# Mutating a nanobody against a Microbacterium phosphatase

The target, a low molecular weight phosphatase family protein from Microbacterium: MLKIMTVCTGNICRSPLAEVLLRARLKGSPIEVVSRGTHALVDRPMTAETLERAILHGADRDVSLAHRGALLREDDLRDVDLVLAMTREHRAHVVDLAPPKVRSAFTLLEFARLARVVSDEELESAAADVRGGKHRYALMRDHLAALRGELGPLSRAAEYDVPDPYRRGDDAYDRASELLVPAVDAVTRVMRLAVSRTRA

The starting nanobody: QVQLQESGGGLVQAGGSLRLSCAGSGRSSGIRTDAWFRQAPGKEREFVSSIRASGGMTVYRDSVKGRFTIARDNAANAVYLQMNSLKPEDTAVYYCAAAPNSSPKIYWGQGTQVTVSS

The predicted pose of the binder on its target:
Amino acid sequence: MLKIMTVCTGNICRSPLAEVLLRARLKGSPIEVVSRGTHALVDRPMTAETLERAILHGADRDVSLAHRGALLREDDLRDVDLVLAMTREHRAHVVDLAPPKVRSAFTLLEFARLARVVSDEELESAAADVRGGKHRYALMRDHLAALRGELGPLSRAAEYDVPDPYRRGDDAYDRASELLVPAVDAVTRVMRLAVSRTRA
Amino acid sequence: QVQLQESGGGLVQAGGSLRLSCAGSGRSSGIRTDAWFRQAPGKEREFVSSIRASGGMTVYRDSVKGRFTIARDNAANAVYLQMNSLKPEDTAVYYCAAAPNSSPKIYWGQGTQVTVSS
């Protein structure tokens, strides 16, 4: 079973929003989604503003209400196939904690940008003749990672990082979710292709 | 662009009923989720009810389940909240919100006051 982990600081805003949206988008797929915080507010629920955006963007309300902040530990990463960090600093933290995850860790926004420049056909070709969602995903991931070198460095923080909305009001939550939601949709597309047996 | 306007609020005695409406220009491009939230003075805004375009699935906060009904009227481009058996604790400003399919933006109405007297 493929496992995705989303990572932010407190695990009450950005990473749980991405988690519950991914869960909703990938419902019925053999894909597990979890989230952690680098400096988590342990056992705290989502903020009200996060819950509102989760519901409005189609997450399950009860799943969202059940969320509790959880600290990222090295052992949590052992069986994770994809880490989606909300910022470059979060990604760096994951890699420092578990160096073998360097190939499996992206910022959410960078993964989404890479996914948007490739067609479904290109992704399927990268995984041609391979069965099993994990192996198909790994080939698609490697194809996307190779494009990172070809596209060159991005110049703006907003191209890598979802800004922290915590205690900064509805406008900050709107800015964060407006970046995060389409990026979740881009991740969903890749993951569905990975676990699909559909011939394009 | 979606612009939302609530109507139907007012003053009502406990046990009474009100029907809130949320109408909006620009809804024709499709809405993923419509929802009602409410905010009493000094409290955080809280979820009341939602309805999804896909399958028409409805969700209610526990304290209103069985008393409130959310419904969408696609022909009128409107969402309604029928509120029956109103209690003083239902007193709040009620906001409608919509998340369109085609945009990551959430649109909020201006709010309508509901006051339930004992």

The site is mostly helical. It centres on the target's stretch from Glu52 to Arg61, including Ile55, Leu56 and His57, with Arg25 and the helix from Asp170 to Asp185 alongside. The nanobody meets it with all three CDR loops and part of its framework. Numbering is sequential along each chain, not by an antibody scheme.

All structures are computed, and every verdict on binding is a prediction, not a measurement. Each round mutates the running best, initially the starting nanobody, and is compared with it.

## Round 1: glycine in place of Ala99

What does removing this CDR3 methyl group do?

Result: The variant is expected to be a weaker binder and is dropped. Ala99 rests against the target's Leu56, which glycine hardly reaches. The binder's Pro100 gains contact with target His57, but its Arg32, Arg52 and Ile106 lose contacts, suggesting that the methyl helps seat the loops.

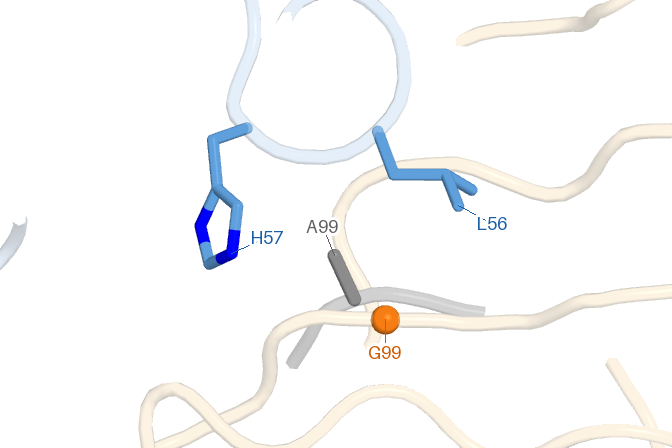
Glycine in place of Ala99 near target Leu56 and His57, with the old side chain gray, the new orange and target residues blue. Throughout, dashed lines are the polar contacts of just the one model drawn; the text counts only contacts that most of the models share.

## Round 2: leucine in place of Ala99

How does a larger hydrophobic group fare here?

Result: A much weaker binder is expected, so alanine stays. Its contact with target Leu56 gives way to no dependable docking, probably because leucine needs too much room.

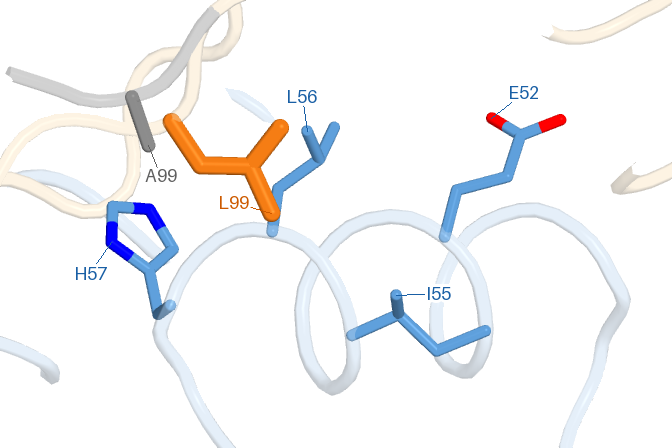
Leucine in place of Ala99, laid onto the earlier pose, with target Glu52, Ile55, Leu56 and His57.

## Round 3: asparagine in place of Lys105

What follows from a shorter, neutral side chain in CDR3?

Result: This is expected to be a far weaker binder, and lysine is kept. Lys105 lies against the target's Glu178, whereas the variant cannot be placed reliably. Lysine's reach and positive charge may both suit that acidic neighbour.

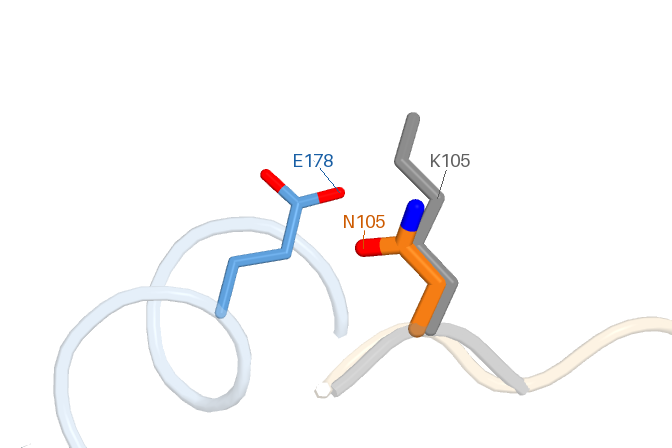
Asparagine in place of Lys105, with target Glu178.

## Round 4: asparagine in place of Ala97

How does an amide fare at the base of CDR3?

Result: The mutation is expected to give a much weaker binder and is discarded. Ala97 touches target Leu56; with asparagine, the binding mode is uncertain. A larger, polar group plausibly fits poorly against leucine.

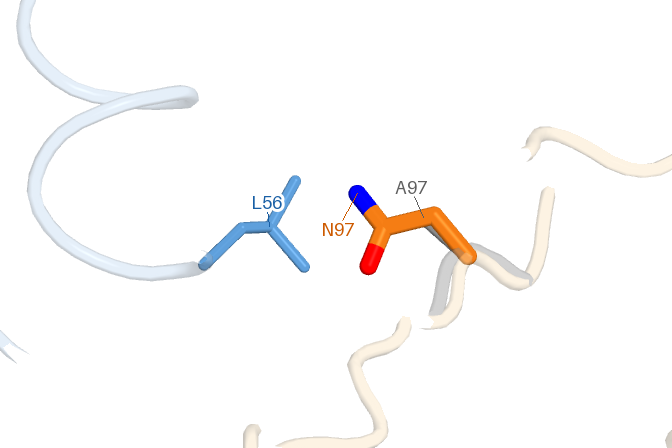
Asparagine in place of Ala97, laid onto the earlier pose, with target Leu56.

## Round 5: methionine in place of Ala35

What does a longer side chain do at this CDR1 position?

Result: Expected to be a far weaker binder, this variant is set aside. Ala35 only grazes target Leu56, yet methionine leaves no convincing complex. A faint contact need not mean spare room.

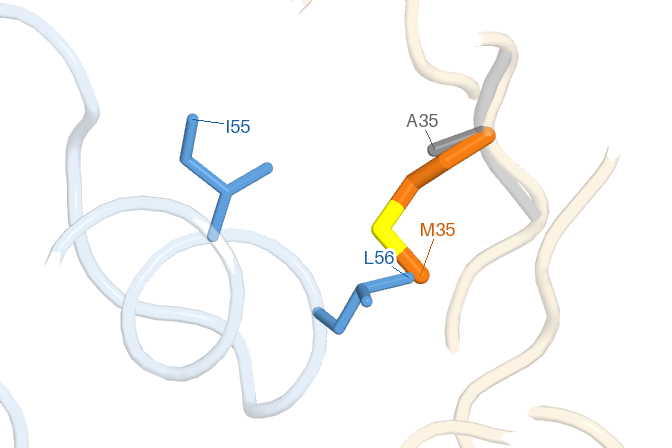
Methionine in place of Ala35, laid onto the earlier pose, with target Ile55 and Leu56.

## Round 6: phenylalanine in place of Ile106

How does an aromatic ring compare with this branched CDR3 residue?

Result: Phenylalanine is expected to make a much weaker binder, so isoleucine remains. Ile106 nestles against the target's Arg53, Leu56 and His57, while the variant has no trustworthy placement. Hydrophobicity alone seems insufficient.

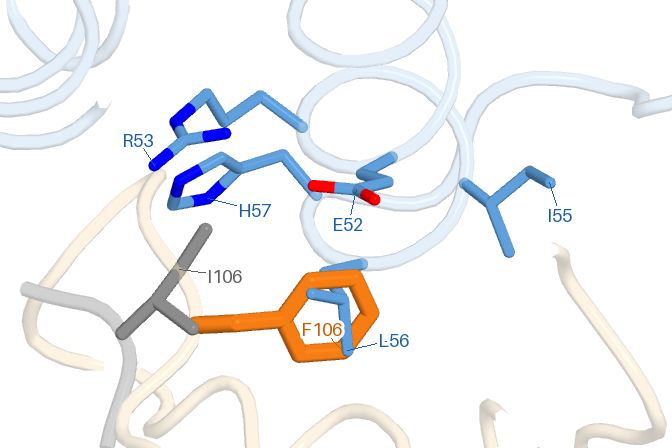
Phenylalanine in place of Ile106, laid onto the earlier pose, with target Glu52, Arg53 and Ile55 to His57.

## Round 7: glutamine in place of Ile106

What about a flexible, polar residue there?

Result: A far weaker binder is expected, and the running best stands. Isoleucine's packing again gives way to uncertain docking. Together, the two variants suggest a need for compact, nonpolar shape.

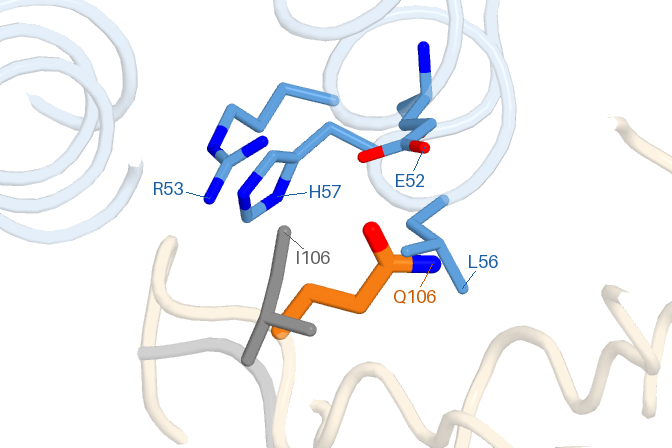
Glutamine in place of Ile106, laid onto the earlier pose, with target Glu52, Arg53, Leu56 and His57.

## Round 8: leucine in place of Pro104

What happens when leucine replaces this CDR3 ring?

Result: The design is expected to be a much weaker binder and is dropped. Pro104 hydrogen-bonds through its backbone to target His57 and leans on target Glu178 and Pro182. Leucine yields no credible arrangement, perhaps through crowding.

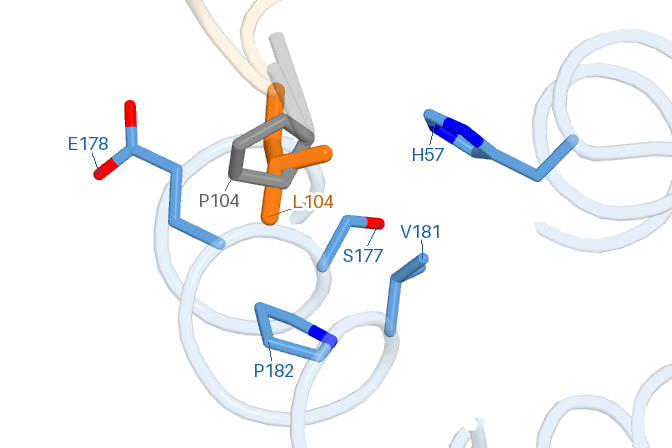
Leucine in place of Pro104, with target His57, Ser177, Glu178, Val181 and Pro182.

## Round 9: glycine in place of Pro104

What if this position has no side chain?

Result: This variant is expected to be a much stronger binder and becomes the running best. Proline's packing disappears, but the backbone bond to target His57 survives, and the binder's Lys105 gains a salt bridge with target Glu178. Glycine's small size and flexibility may let the loop settle better.

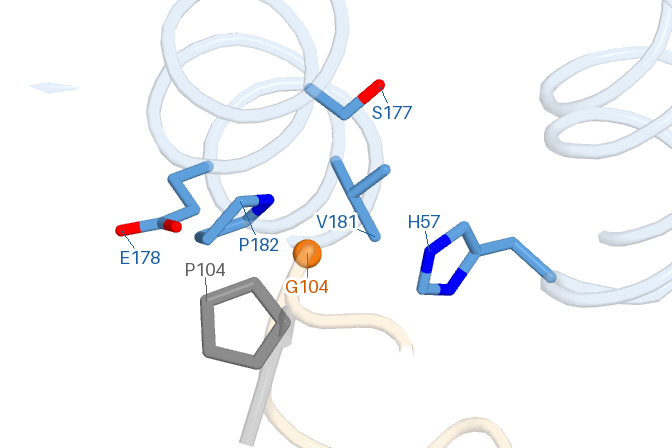
Glycine in place of Pro104, with target His57, Ser177, Glu178, Val181 and Pro182.

## Round 10: arginine in place of Ala99

With Gly104 present, how does a long, charged residue fare at 99?

Result: It is expected to make a far weaker binder, so Ala99 stays. Alanine's contact with target Leu56 is replaced by no reliable docking. Alongside glycine and leucine, this suggests a methyl-sized space.

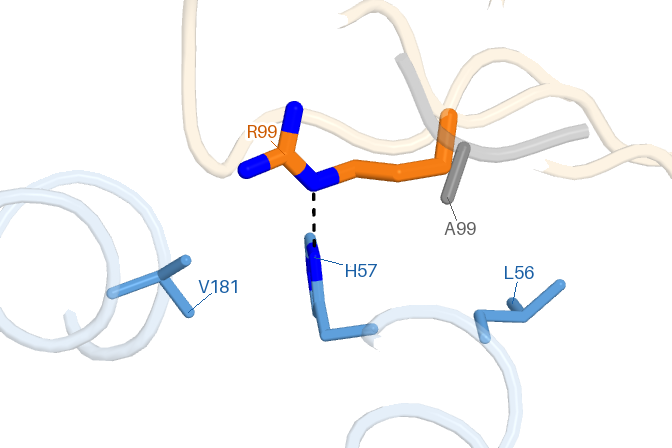
Arginine in place of Ala99, with target Leu56, His57 and Val181.

## Round 11: aspartate in place of Arg32

What does reversing this CDR1 charge do?

Result: A stronger binder is expected, and Asp32 joins Gly104 in the running best. Arg32 touches target His57 but sits near the likewise positive target Arg25. Aspartate makes no lasting target contact, while the binder's Pro100 and Asn101 gain backbone hydrogen bonds to His57 and Arg25, respectively. Relieving repulsion probably lets CDR3 approach.

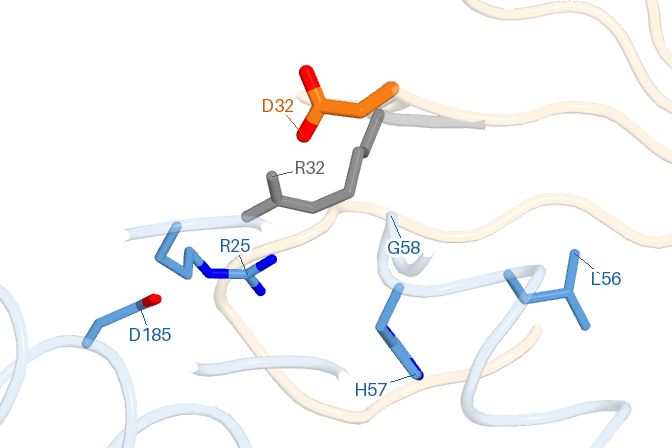
Aspartate in place of Arg32, with target Arg25, Leu56, His57, Gly58 and Asp185.

## Round 12: tyrosine in place of Ser50

What does a ring do at this CDR2 position?

Result: The variant is expected to bind about equally well and is not kept. Tyrosine presses on target Ile55, which serine only brushes, and the binder's Arg52 gains a hydrogen bond to Ile55's backbone. However, binder Thr33 loses its bond to target Leu56, and binder Val59 its contact with target Arg61. The changes apparently cancel.

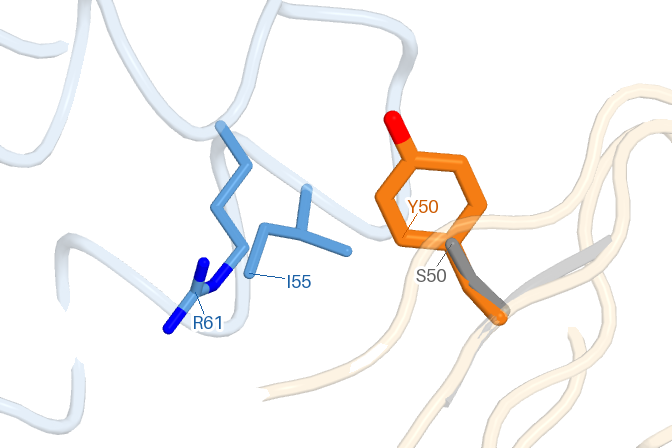
Tyrosine in place of Ser50, with target Ile55 and Arg61.

## Round 13: tryptophan in place of Gly104

How does the largest side chain fare here?

Result: Tryptophan is expected to give a much weaker binder and is discarded. In the running best, Gly104's backbone bonds to target His57 and Ser177. Tryptophan keeps only the His57 bond and lies against target Asp174, Ser177 and Glu178. The backbone bonds from binder Pro100 and Asn101 vanish, suggesting a displaced loop.

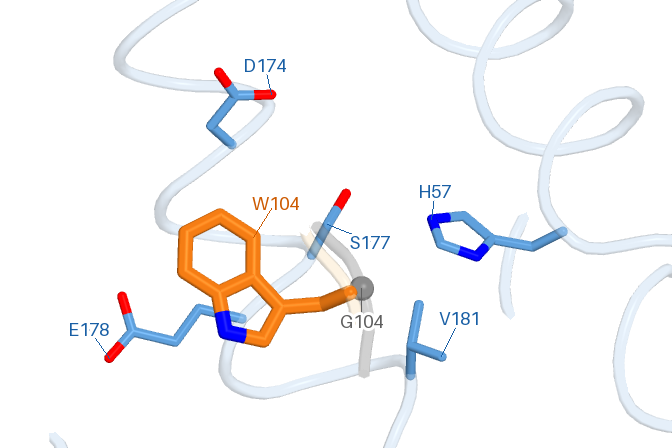
Tryptophan in place of Gly104, with target His57, Asp174, Ser177, Glu178 and Val181.

## Round 14: aspartate in place of Gly104

What does a negative charge do at the same spot?

Result: A far weaker binder is expected, so glycine remains. The nanobody docks differently, with Asp104 forming a salt bridge to the target's Lys101 instead of bonding to His57 and Ser177. At the original site, added bulk and repulsion from target Glu178 may both count against it.

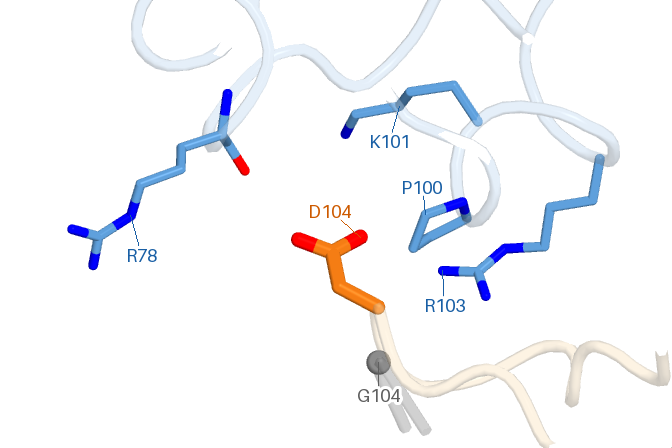
Aspartate in place of Gly104, with the old binder laid onto the new pose, near target Arg78, Pro100, Lys101 and Arg103.

## Round 15: leucine in place of Val59

What difference does one more carbon make in CDR2?

Result: This is expected to be a weaker binder, and valine is retained. Val59 sits against target Arg61, which leucine scarcely meets despite being longer. Valine's branching near the backbone may fit better.

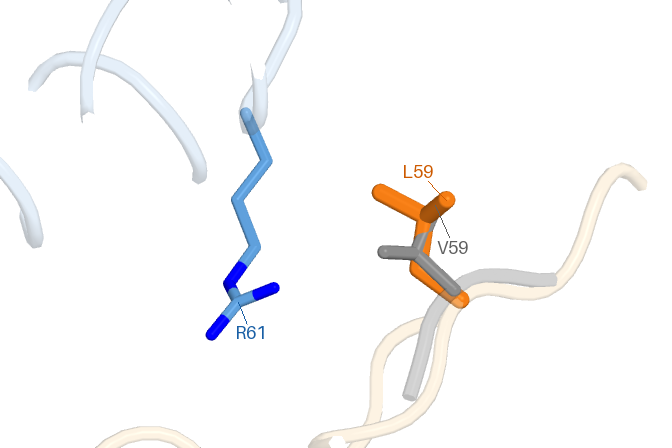
Leucine in place of Val59, with target Arg61.

## Round 16: isoleucine in place of Asn101

How does a nonpolar residue compare at this CDR3 position?

Result: Binding is expected to be about the same, and Asn101 stays. Its backbone bond to target Arg25 gives way to glancing contacts with Arg25, Val181 and Asp185. Binder Pro100 loses its bond to target His57, but binder Lys105 gains one, and Ala99 and Ile106 pick up packing there, seemingly an even trade.

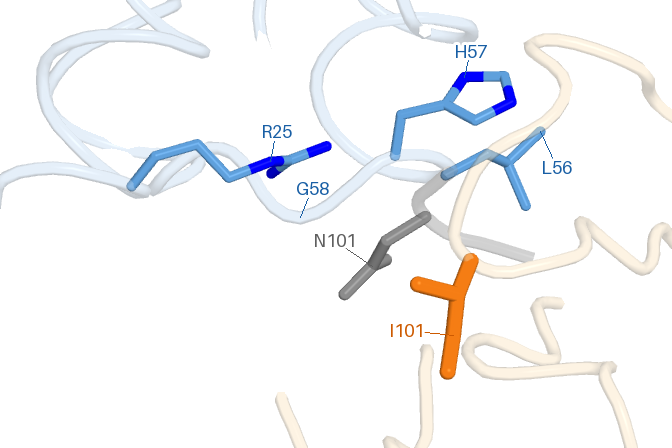
Isoleucine in place of Asn101, with target Arg25, Leu56, His57 and Gly58.

## Round 17: serine in place of Gly104

What does a small, polar side chain do here?

Result: Serine is expected to make a much weaker binder and is dropped. It keeps the bond to target His57, trades the Ser177 bond for one to Glu178's backbone, and touches Glu178, Val181 and Pro182. As with tryptophan, binder Pro100 and Asn101 lose their backbone bonds, so even a small side chain appears to shift the loop.

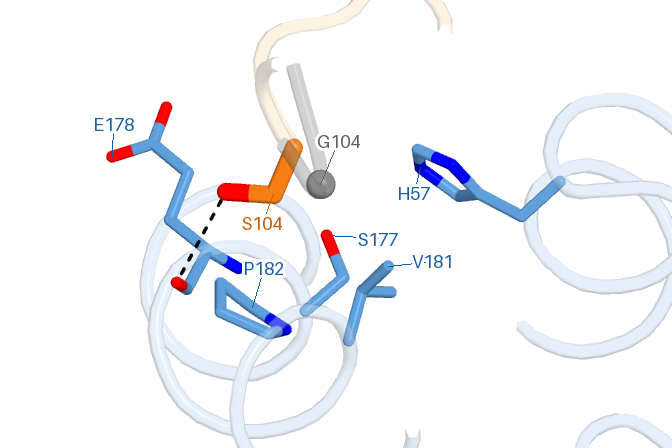
Serine in place of Gly104, with target His57, Ser177, Glu178, Val181 and Pro182.

## The final design

The overall best carries glycine in place of Pro104 and aspartate in place of Arg32: QVQLQESGGGLVQAGGSLRLSCAGSGRSSGIDTDAWFRQAPGKEREFVSSIRASGGMTVYRDSVKGRFTIARDNAANAVYLQMNSLKPEDTAVYYCAAAPNSSGKIYWGQGTQVTVSS

It is expected to be a much stronger binder than the start, and its interface is predicted with confidence.

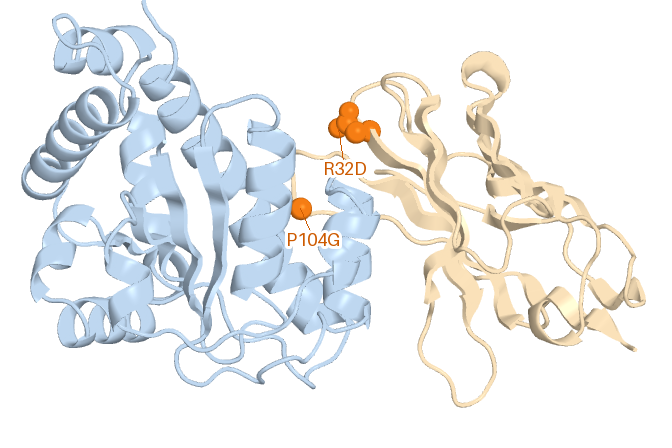
The final complex, target pale blue and binder pale orange, with side chains that differ from the start as orange spheres.

## What this target wants

The predictions favor a snug, largely nonpolar surround for target Leu56: alanine at binder positions 35, 97 and 99, and isoleucine at 106. Binder Thr33 and Phe37 also meet Leu56, and Phe47, Arg52 and Trp108 contact the same stretch, while Arg45 forms salt bridges with target Glu52 and Asp170. These six were not mutated, so their preferences are untested.

In CDR3, the predictions favor glycine at 104, with backbone bonds from binder positions 100, 101 and 104 to target His57, Arg25 and Ser177. They also favor lysine at 105 beside target Glu178, valine at 59 against target Arg61, and aspartate over arginine at 32, near target Arg25. Positions 50 and 101 each tolerate the one alternative tried.

The predictions argue against extra bulk or polarity around target Leu56, removing the methyl at binder position 99, a positive charge at 32, and every side chain tried at 104, even those that add contacts.